Student: The target is UPF0237 protein E7317_01275, from Clostridia: MNEQKKAVVSILGADRKGIIAAVTRVLYEYDVNILDISQTIVSGLFSMILIADISSEHCVFEELKNSLTALGEKLNVQIRIQRSEIFEAMHQI

The starting antibody Fv is: VH: QVQLVQSGAEVKKPGSSVKVSCKASGYTFTSYLTHWVRQAPGQGLEWMGWIRSSNGDTQYNEKFKGRVTITADKSTSTAYMELSSLRSEDTAVYYCARYYDGKEYWGQGTTVTVSS VL: DIQMTQSPSSLSASVGDRVTITCKASQNIFGLLAWYQQKPGKAPKSLISSFNELQSGVPSRFSGSGSGTDFTLTISSLQPEDFATYFCQQLREVRMTFGQGTKVEIK

Structure prediction before any mutation:
């Protein structure tokens, strides 16, 4: 049985270059590899979906979530992370 | 300013062990993974593993399994890499490095020579 | 894990030449690539992050480009201090993997 664990990181804001680099740094601290990134701009809103591999035994999800929330506050963007168990059928969004 | 200062060069015999130190300054040591990378003469860079110094978690390149141990001392902001059962092909320059979104900082390197 | 293949392994060039070095990843790395310069006896020096962002103090003759799996480092007019070995590194995964290096030698 495959036990790979994934999470969806979503980012919504008015702008901001450098967001991918800042998010990557936080992910790296928790041994989280990036599986996919998709981004778009709709009506002046920047939206990004990042698929993260959170399978590592070194990844403490609640600490990662708190760190990403804090990063969002610092950068003045909304950052959310959700485990993808409920989205398994939609992994290719 | 961010600095990673490594211990001095070592000459070792086959079958022995070496322990290289890496003292960090100018940043919060426990906020970043510390990586160890080596470079044999005339060769490319080879990742050995990382440590999260805040809690001691490690991950190793499977090539070195059973021979490499990476540790850290938070009180001195120092990481260590120990390589055991040394062979002549372990002759290399060993580096510690801190990852940061494309602004990696490297120690000066420690030359380890394994010869009889 | 993600393998990085760099080409050429070495090249000879004259001062003033345009030099191009390529790096290919085994999987999409989403622009998460760094370039390093290494001179003999020295640790690698970071040149470029995020495939095209020059580090502070790096001359503008250095540039990076690419997408997906294919990336290029360009030196627009080679200078005497640029004779060194250049490495790429992927930054998508926490374990580090590097290109084999490209040695740039004076002709």
């Amino acid at each position: 049985m495959n036990e790979q664990k994934k999470a969806v990181v979503s980012i919504l804001g008015a702008d901001r270059k450098g967001i991918i680099a800042a998010v990557t740094r936080v992910l790296y601290e928790y041994d989280v590899n990036i599986l996919d990134i998709s981004q778009t701009i709709v009506s002046g809103l920047f939206s990004m979906i990042l698929i993260a591999d959170i399978s590592s035994e070194h990844c403490v999800f609640e600490e990662l979530k708190n760190s990403l929330t804090a990063l969002g506050e610092k950068l003045n963007v909304q950052i959310r992370i959700q485990r993808s168990e409920i989205f398994e059928a939609m992994h290719q969004i | 300013q961010v600095q990673l200062v490594q211990s001095g060069a070592e000459v070792k015999k086959p079958g022995s062990s070496v322990k290289v130190s890496c003292k960090a300054s100018g940043y919060t040591f426990t906020s970043y993974l510390t990586h160890w990378v080596r470079q044999a003469p005339g060769q490319g860079l080879e990742w050995m593993g990382w440590i999260r110094s805040s809690n001691g978690d490690t991950q190793y390149n499977e090539k070195f399994k059973g021979r490499v141990t990476i540790t850290a001392d938070k009180s001195t902001s120092t990481a260590y890499m120990e390589l055991s059962s040394l062979r002549s092909e372990d002759t290399a320059v060993y580096y510690c490095a801190r990852y940061y979104d494309g602004k990696e900082y490297w120690g000066q390197g420690t030359t380890v020579t394994v010869s009889s | 894990d993600i393998q990085m293949t760099q080409s050429p392994s070495s090249l000879s060039a004259s001062v003033g030449d345009r030099v191009t070095i390529t790096c290919k990843a085994s999987q999409n790395i989403f622009g998460l690539l760094a370039w390093y310069q290494q001179k003999p006896g020295k640790a690698p020096k970071s040149l470029i992050s995020s495939f095209n962002e020059l580090q502070s103090g790096v001359p503008s003759r250095f540039s990076g480009s690419g997408s997906g799996t294919d990336f290029t480092l360009t030196i627009s007019s080679l200078q005497p201090e640029d004779f060194a070995t250049y490495f790429c590194q992927q930054l998508r995964e926490v374990r580090m993997t590097f290109g084999q290096g490209t040695k740039v030698e004076i002709k």

Tutor: All structures and outcomes here are computed, with each effect inferred by comparing predicted interfaces rather than measured.

Student: Numbering each chain sequentially, what does heavy-chain Y32H + light-chain E53V do?

Tutor: It is predicted to bind more tightly and becomes the baseline. Heavy-chain Tyr32 lies against target Arg25, whereas His32 only grazes target Glu29; light-chain position 53 has no steady contact either way. The pose shifts, trading some aromatic packing for salt bridges from heavy-chain Asp101 and Glu104 to target Lys74 and Arg25. That charge pairing may explain the gain, but neither edit can be credited alone.

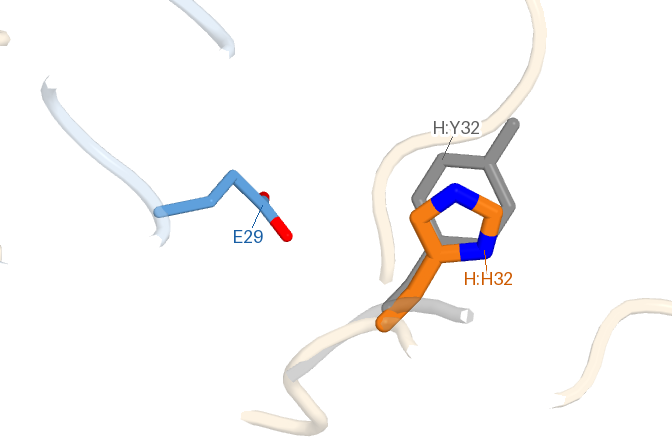
Heavy-chain Y32H near target Glu29, with the old binder overlaid on the new pose: old side chain gray, new orange, target blue. Dashes in these pictures mark polar contacts in a single prediction; only those that persist from model to model count as bonds in the text.

Student: What about heavy-chain Y99I + light-chain V94F?

Tutor: Predicted binding is far weaker, with no reliable pose. In the baseline, heavy-chain Tyr99 in CDR-H3 rests on target Arg25, and light-chain Val94 in CDR-L3 fits against target Tyr28 and Asp31. Losing the first ring or crowding the second site could be responsible.

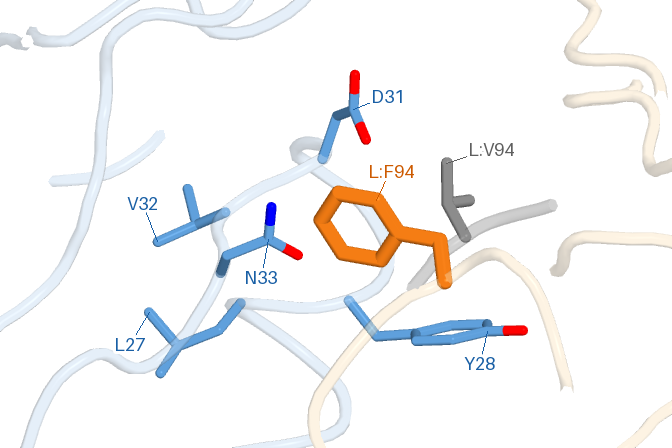
Light-chain V94F beside target Tyr28 and Asp31.

Student: And heavy-chain S53P + light-chain E93S?

Tutor: This design is predicted to bind more tightly, so both edits carry forward. Heavy-chain position 53 makes no steady contact, and light-chain position 93 merely brushes target Tyr28, before and after. However, heavy-chain His32 now packs against target Glu29 and hydrogen-bonds to it. Proline might help indirectly by stiffening CDR-H2.

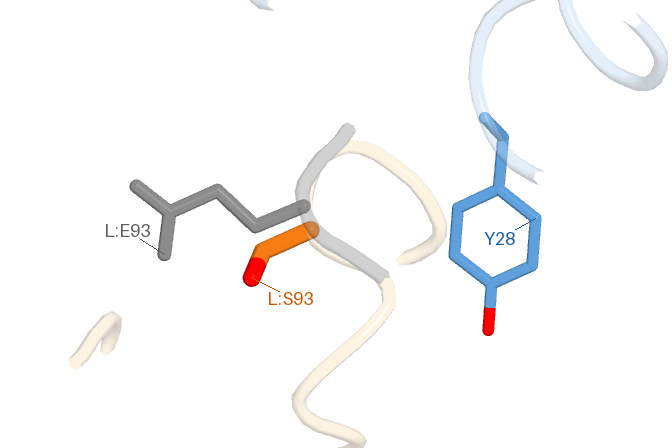
Light-chain E93S near target Tyr28.

Student: How does heavy-chain R52V + light-chain S50N fare?

Tutor: It is predicted to bind much more weakly, and no dependable pose emerges. Heavy-chain Arg52 hydrogen-bonds to the backbone of target Glu29 and His58 and leans on target Tyr30; valine's short, nonpolar side chain cannot make those bonds. Light-chain Ser50 only skims target Ala21, making the arginine the likelier loss.

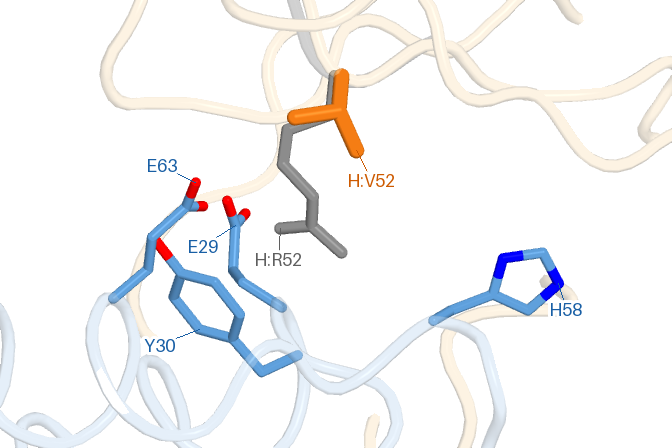
Heavy-chain R52V overlaid on the earlier pose, near target Glu29, Tyr30 and His58.

Student: What happens with light-chain V53T + S93E?

Tutor: Predicted binding is about the same, and the baseline stays. Light-chain position 53 remains off the target, and the restored Glu93 grazes target Tyr28 as serine does. This hints that the earlier gain owes more to heavy-chain Pro53, without isolating it.

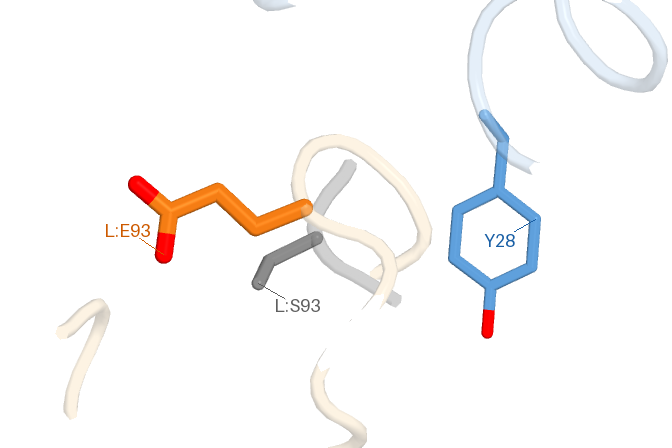
Light-chain S93E near target Tyr28.

Student: And heavy-chain L33W + Y99W?

Tutor: Far weaker binding is predicted, without a trustworthy pose. Heavy-chain Leu33 packs against target Glu29 and hydrogen-bonds to it through its own backbone, while heavy-chain Tyr99 meets target Arg25. Two tryptophans may be too bulky against this helix.

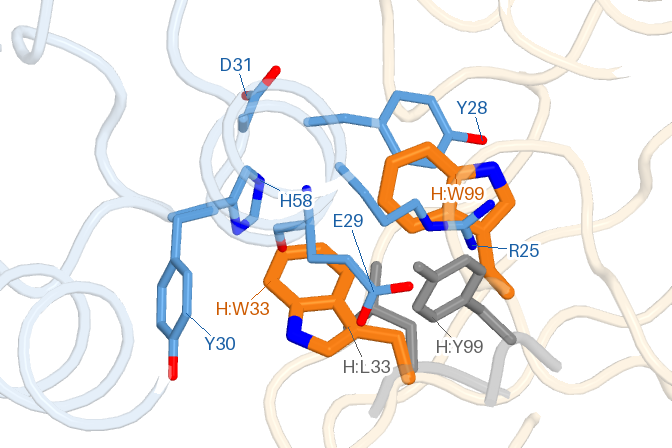
Heavy-chain L33W + Y99W overlaid on the earlier pose, near target Arg25, Tyr28 and Glu29.

Student: What does heavy-chain Y99F do?

Tutor: It is predicted to bind far more weakly, with no convincing pose. Phenylalanine keeps the ring that lies on target Arg25 and removes only the hydroxyl. That group evidently matters to the prediction, though the packing contact doesn't explain why.

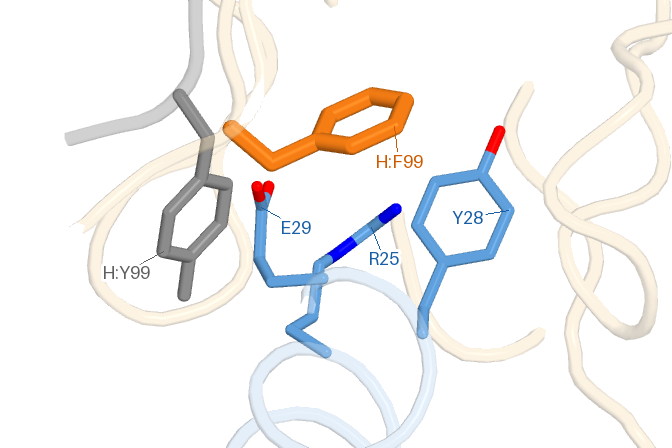
Heavy-chain Y99F beside target Arg25, Tyr28 and Glu29.

Student: How about heavy-chain D57S?

Tutor: This one is predicted to bind more weakly. Heavy-chain Asp57 in CDR-H2 both hydrogen-bonds to and packs against His58 in a target loop. Serine, shorter and uncharged, probably cannot reach it: the contact disappears, as does heavy-chain Gln59's packing on that histidine.

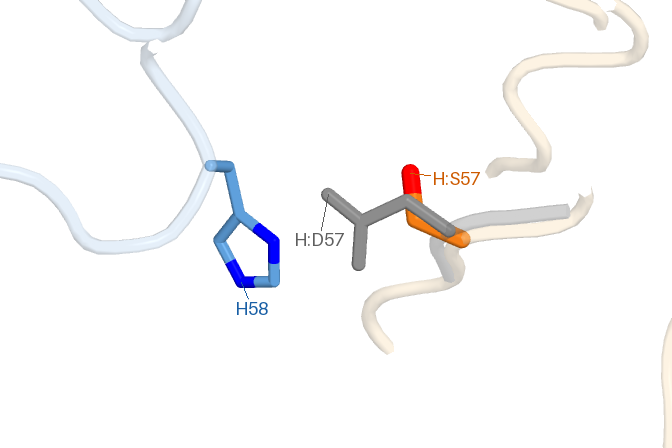
Heavy-chain D57S near target His58.

Student: And light-chain S93P + V94I?

Tutor: The prediction is much weaker binding and no settled pose. Light-chain Ser93 hardly meets target Tyr28, but its neighbor Val94 nestles against target Tyr28 and Asp31. Proline may distort CDR-L3, or isoleucine may overfill a snug site.

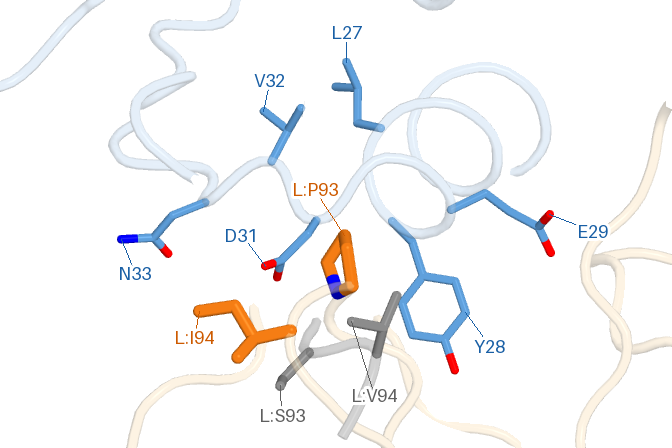
Light-chain S93P + V94I overlaid on the earlier pose, near target Tyr28 and Asp31.

Student: What comes of light-chain F30M + L32A?

Tutor: The pair is predicted to bind more weakly. In CDR-L1, light-chain Phe30 covers the target strand from Ile34 to Ile37, while methionine finds no steady contact. Light-chain Leu32 packs on target Thr24, while alanine only brushes target Tyr28. Both edits give up nonpolar packing, a plausible cause.

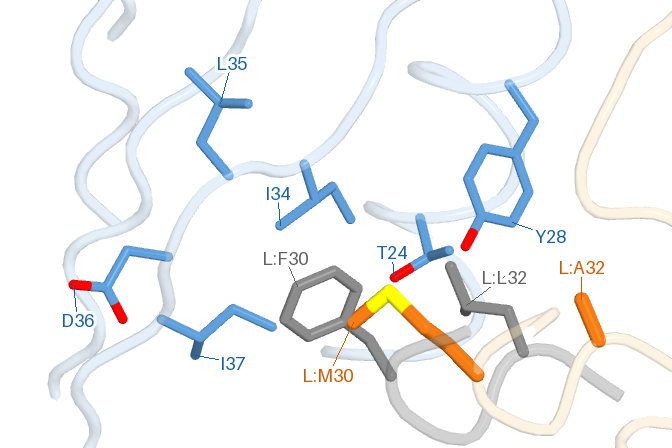
Light-chain F30M + L32A near target Thr24, Tyr28 and Ile34 to Ile37.

Student: And light-chain Q89V + L91W?

Tutor: Binding is predicted to be far weaker, with no credible pose. Light-chain Leu91 sits against target Tyr28, which light-chain Gln89 just grazes. Tryptophan may crowd that tyrosine, though the valine could also contribute.

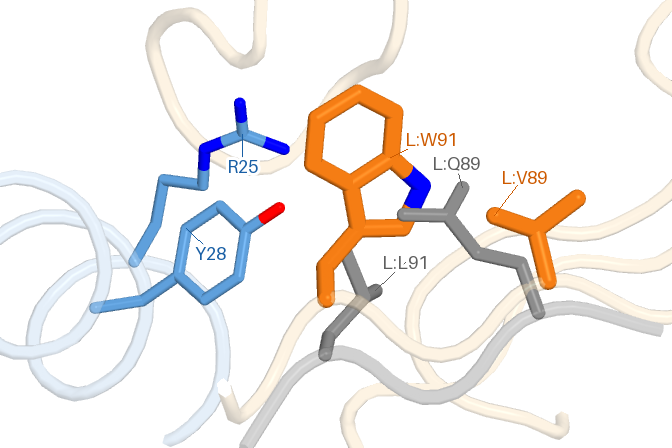
Light-chain Q89V + L91W overlaid on the earlier pose, near target Arg25 and Tyr28.

Student: What about light-chain L32I + S50N?

Tutor: Predicted binding is essentially unchanged, so neither edit is kept. Light-chain Ile32 preserves leucine's packing on target Thr24. Light-chain Asn50 goes beyond serine's glancing touch, packing on target Ala21 and hydrogen-bonding to Thr24, for no net benefit. Its tolerance here further implicates heavy-chain R52V in the earlier loss.

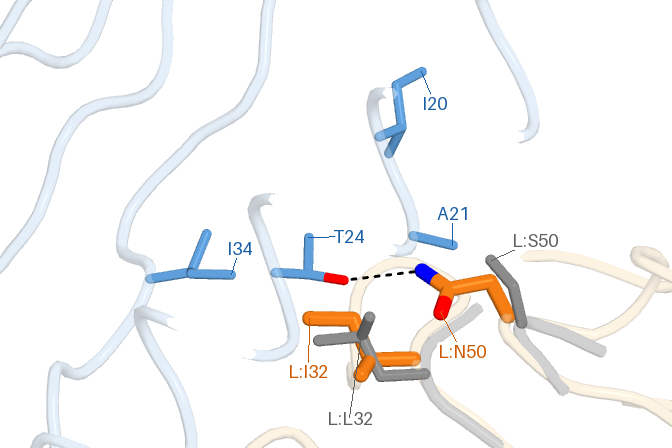
Light-chain L32I + S50N near target Ala21 and Thr24.

Student: How does heavy-chain S31R + Y99W do?

Tutor: It is predicted to bind much more weakly and lacks a reliable pose. Heavy-chain Ser31 scarcely reaches target Glu29, so suspicion falls mainly on replacing heavy-chain Tyr99, the partner of target Arg25.

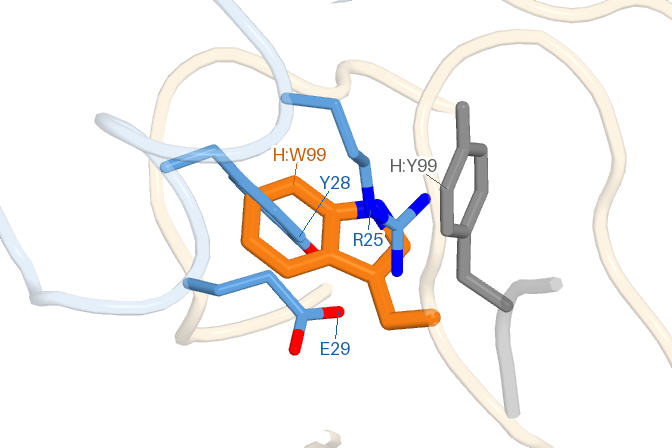
Heavy-chain Y99W overlaid on the earlier pose, near target Arg25, Tyr28 and Glu29.

Student: And heavy-chain Y99L?

Tutor: Far weaker binding is predicted, again with no dependable pose. Leucine offers target Arg25 neither a flat ring nor a hydroxyl. Together with phenylalanine's result, this suggests that hydrophobic bulk cannot substitute for tyrosine.

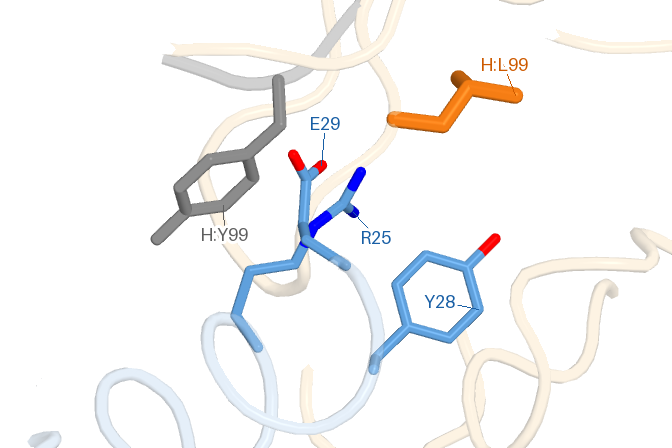
Heavy-chain Y99L overlaid on the earlier pose, near target Arg25, Tyr28 and Glu29.

Student: What does light-chain G31E do?

Tutor: It is predicted to bind more tightly and becomes the baseline. Neither glycine nor glutamate makes steady target contact, but light-chain Phe51 in CDR-L2 now packs against target Ile20, Ala21 and Thr24. The effect looks indirect, perhaps because replacing a flexible glycine settles the neighboring loops.

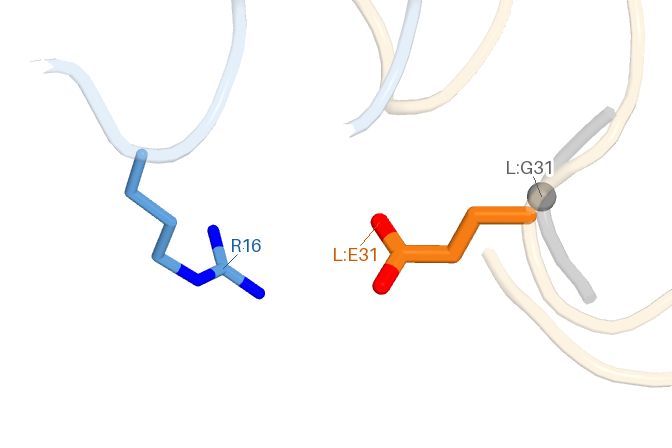
Light-chain G31E with target Arg16.

Student: And heavy-chain T58H + light-chain F51T?

Tutor: Predicted binding hardly changes, and the baseline stands. Either residue at heavy-chain position 58 just brushes the target's own His58. Light-chain Thr51 loses phenylalanine's packing on target Ile20, Ala21 and Thr24, and light-chain Leu91 slips off target Tyr28. The contacts don't explain the tolerance, which casts doubt on Phe51 as the source of the previous gain.

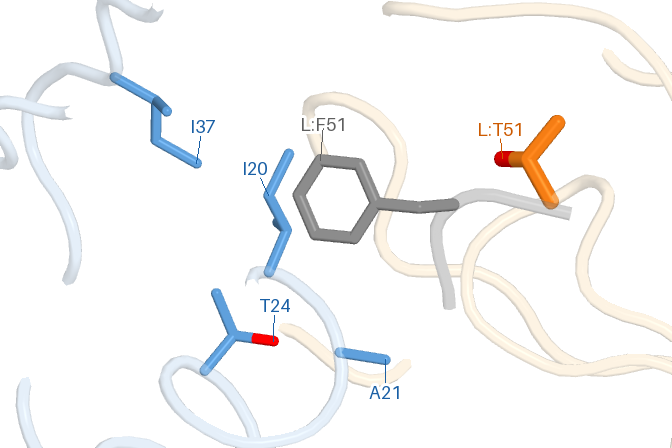
Light-chain F51T near target Ile20, Ala21 and Thr24.

Student: What about heavy-chain S31N?

Tutor: It is predicted to bind about as tightly and is not kept. Neither small polar residue steadily touches the target from this CDR-H1 position, which fits the neutral result.

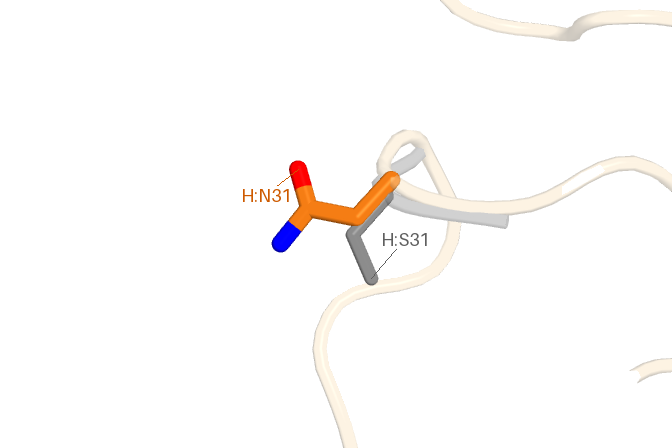
Heavy-chain S31N, with no target residue close enough to draw.

Student: And heavy-chain D57Q + light-chain Q89W?

Tutor: This design is predicted to bind far more weakly. Heavy-chain Gln57 still packs on target His58, but swaps aspartate's hydrogen bond to it for one to the backbone of target Glu57. Light-chain Trp89 presses on target Tyr28, which glutamine only grazes. The lost histidine bond or crowding by tryptophan may outweigh the added packing.

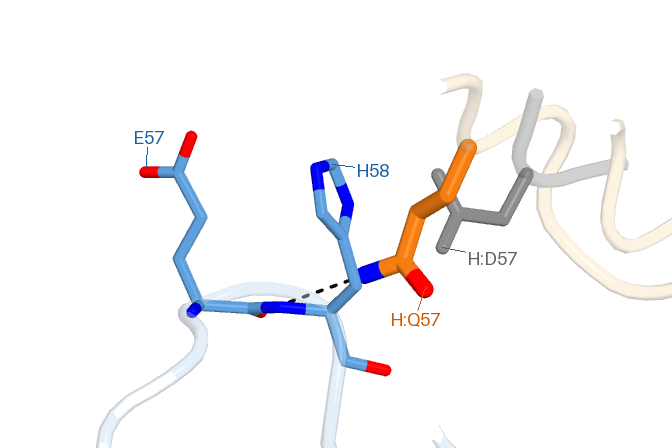
Heavy-chain D57Q near target Glu57 and His58.

Student: Which design is best overall?

Tutor: The one with heavy-chain Y32H + S53P and light-chain G31E + E53V + E93S, predicted to bind far more tightly than the start, with a confident interface.

Its sequence is: VH: QVQLVQSGAEVKKPGSSVKVSCKASGYTFTSHLTHWVRQAPGQGLEWMGWIRPSNGDTQYNEKFKGRVTITADKSTSTAYMELSSLRSEDTAVYYCARYYDGKEYWGQGTTVTVSS VL: DIQMTQSPSSLSASVGDRVTITCKASQNIFELLAWYQQKPGKAPKSLISSFNVLQSGVPSRFSGSGSGTDFTLTISSLQPEDFATYFCQQLRSVRMTFGQGTKVEIK

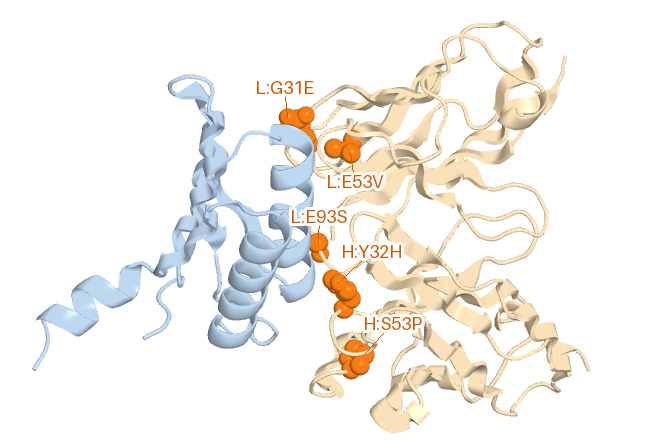
The final complex, target pale blue and binder pale orange, with side chains that differ from the start as orange spheres.

Student: So what does this target want from a binder?

Tutor: The predictions favor heavy-chain tyrosine at 99 against target Arg25, with acidic side chains at 101 and 104 pairing with target Lys74 and Arg25. They also favor heavy-chain leucine at 33 against target Glu29, arginine at 52 bonding to the target backbone, and aspartate at 57 for target His58.

On the light chain, they favor an aromatic ring at 30 over the target strand, leucine or isoleucine at 32 against target Thr24, and moderately sized aliphatic residues at 91 and 94 around target Tyr28. Light-chain Arg92 adds hydrogen bonds to target Asn33 and the Ile34 backbone.

They argue against replacing heavy-chain Tyr99 or shortening Asp57 and, from paired edits only, against losing heavy-chain Arg52 or adding bulk around target Tyr28 and Glu29. The predicted gains come from edits at the margins that leave these central residues in place.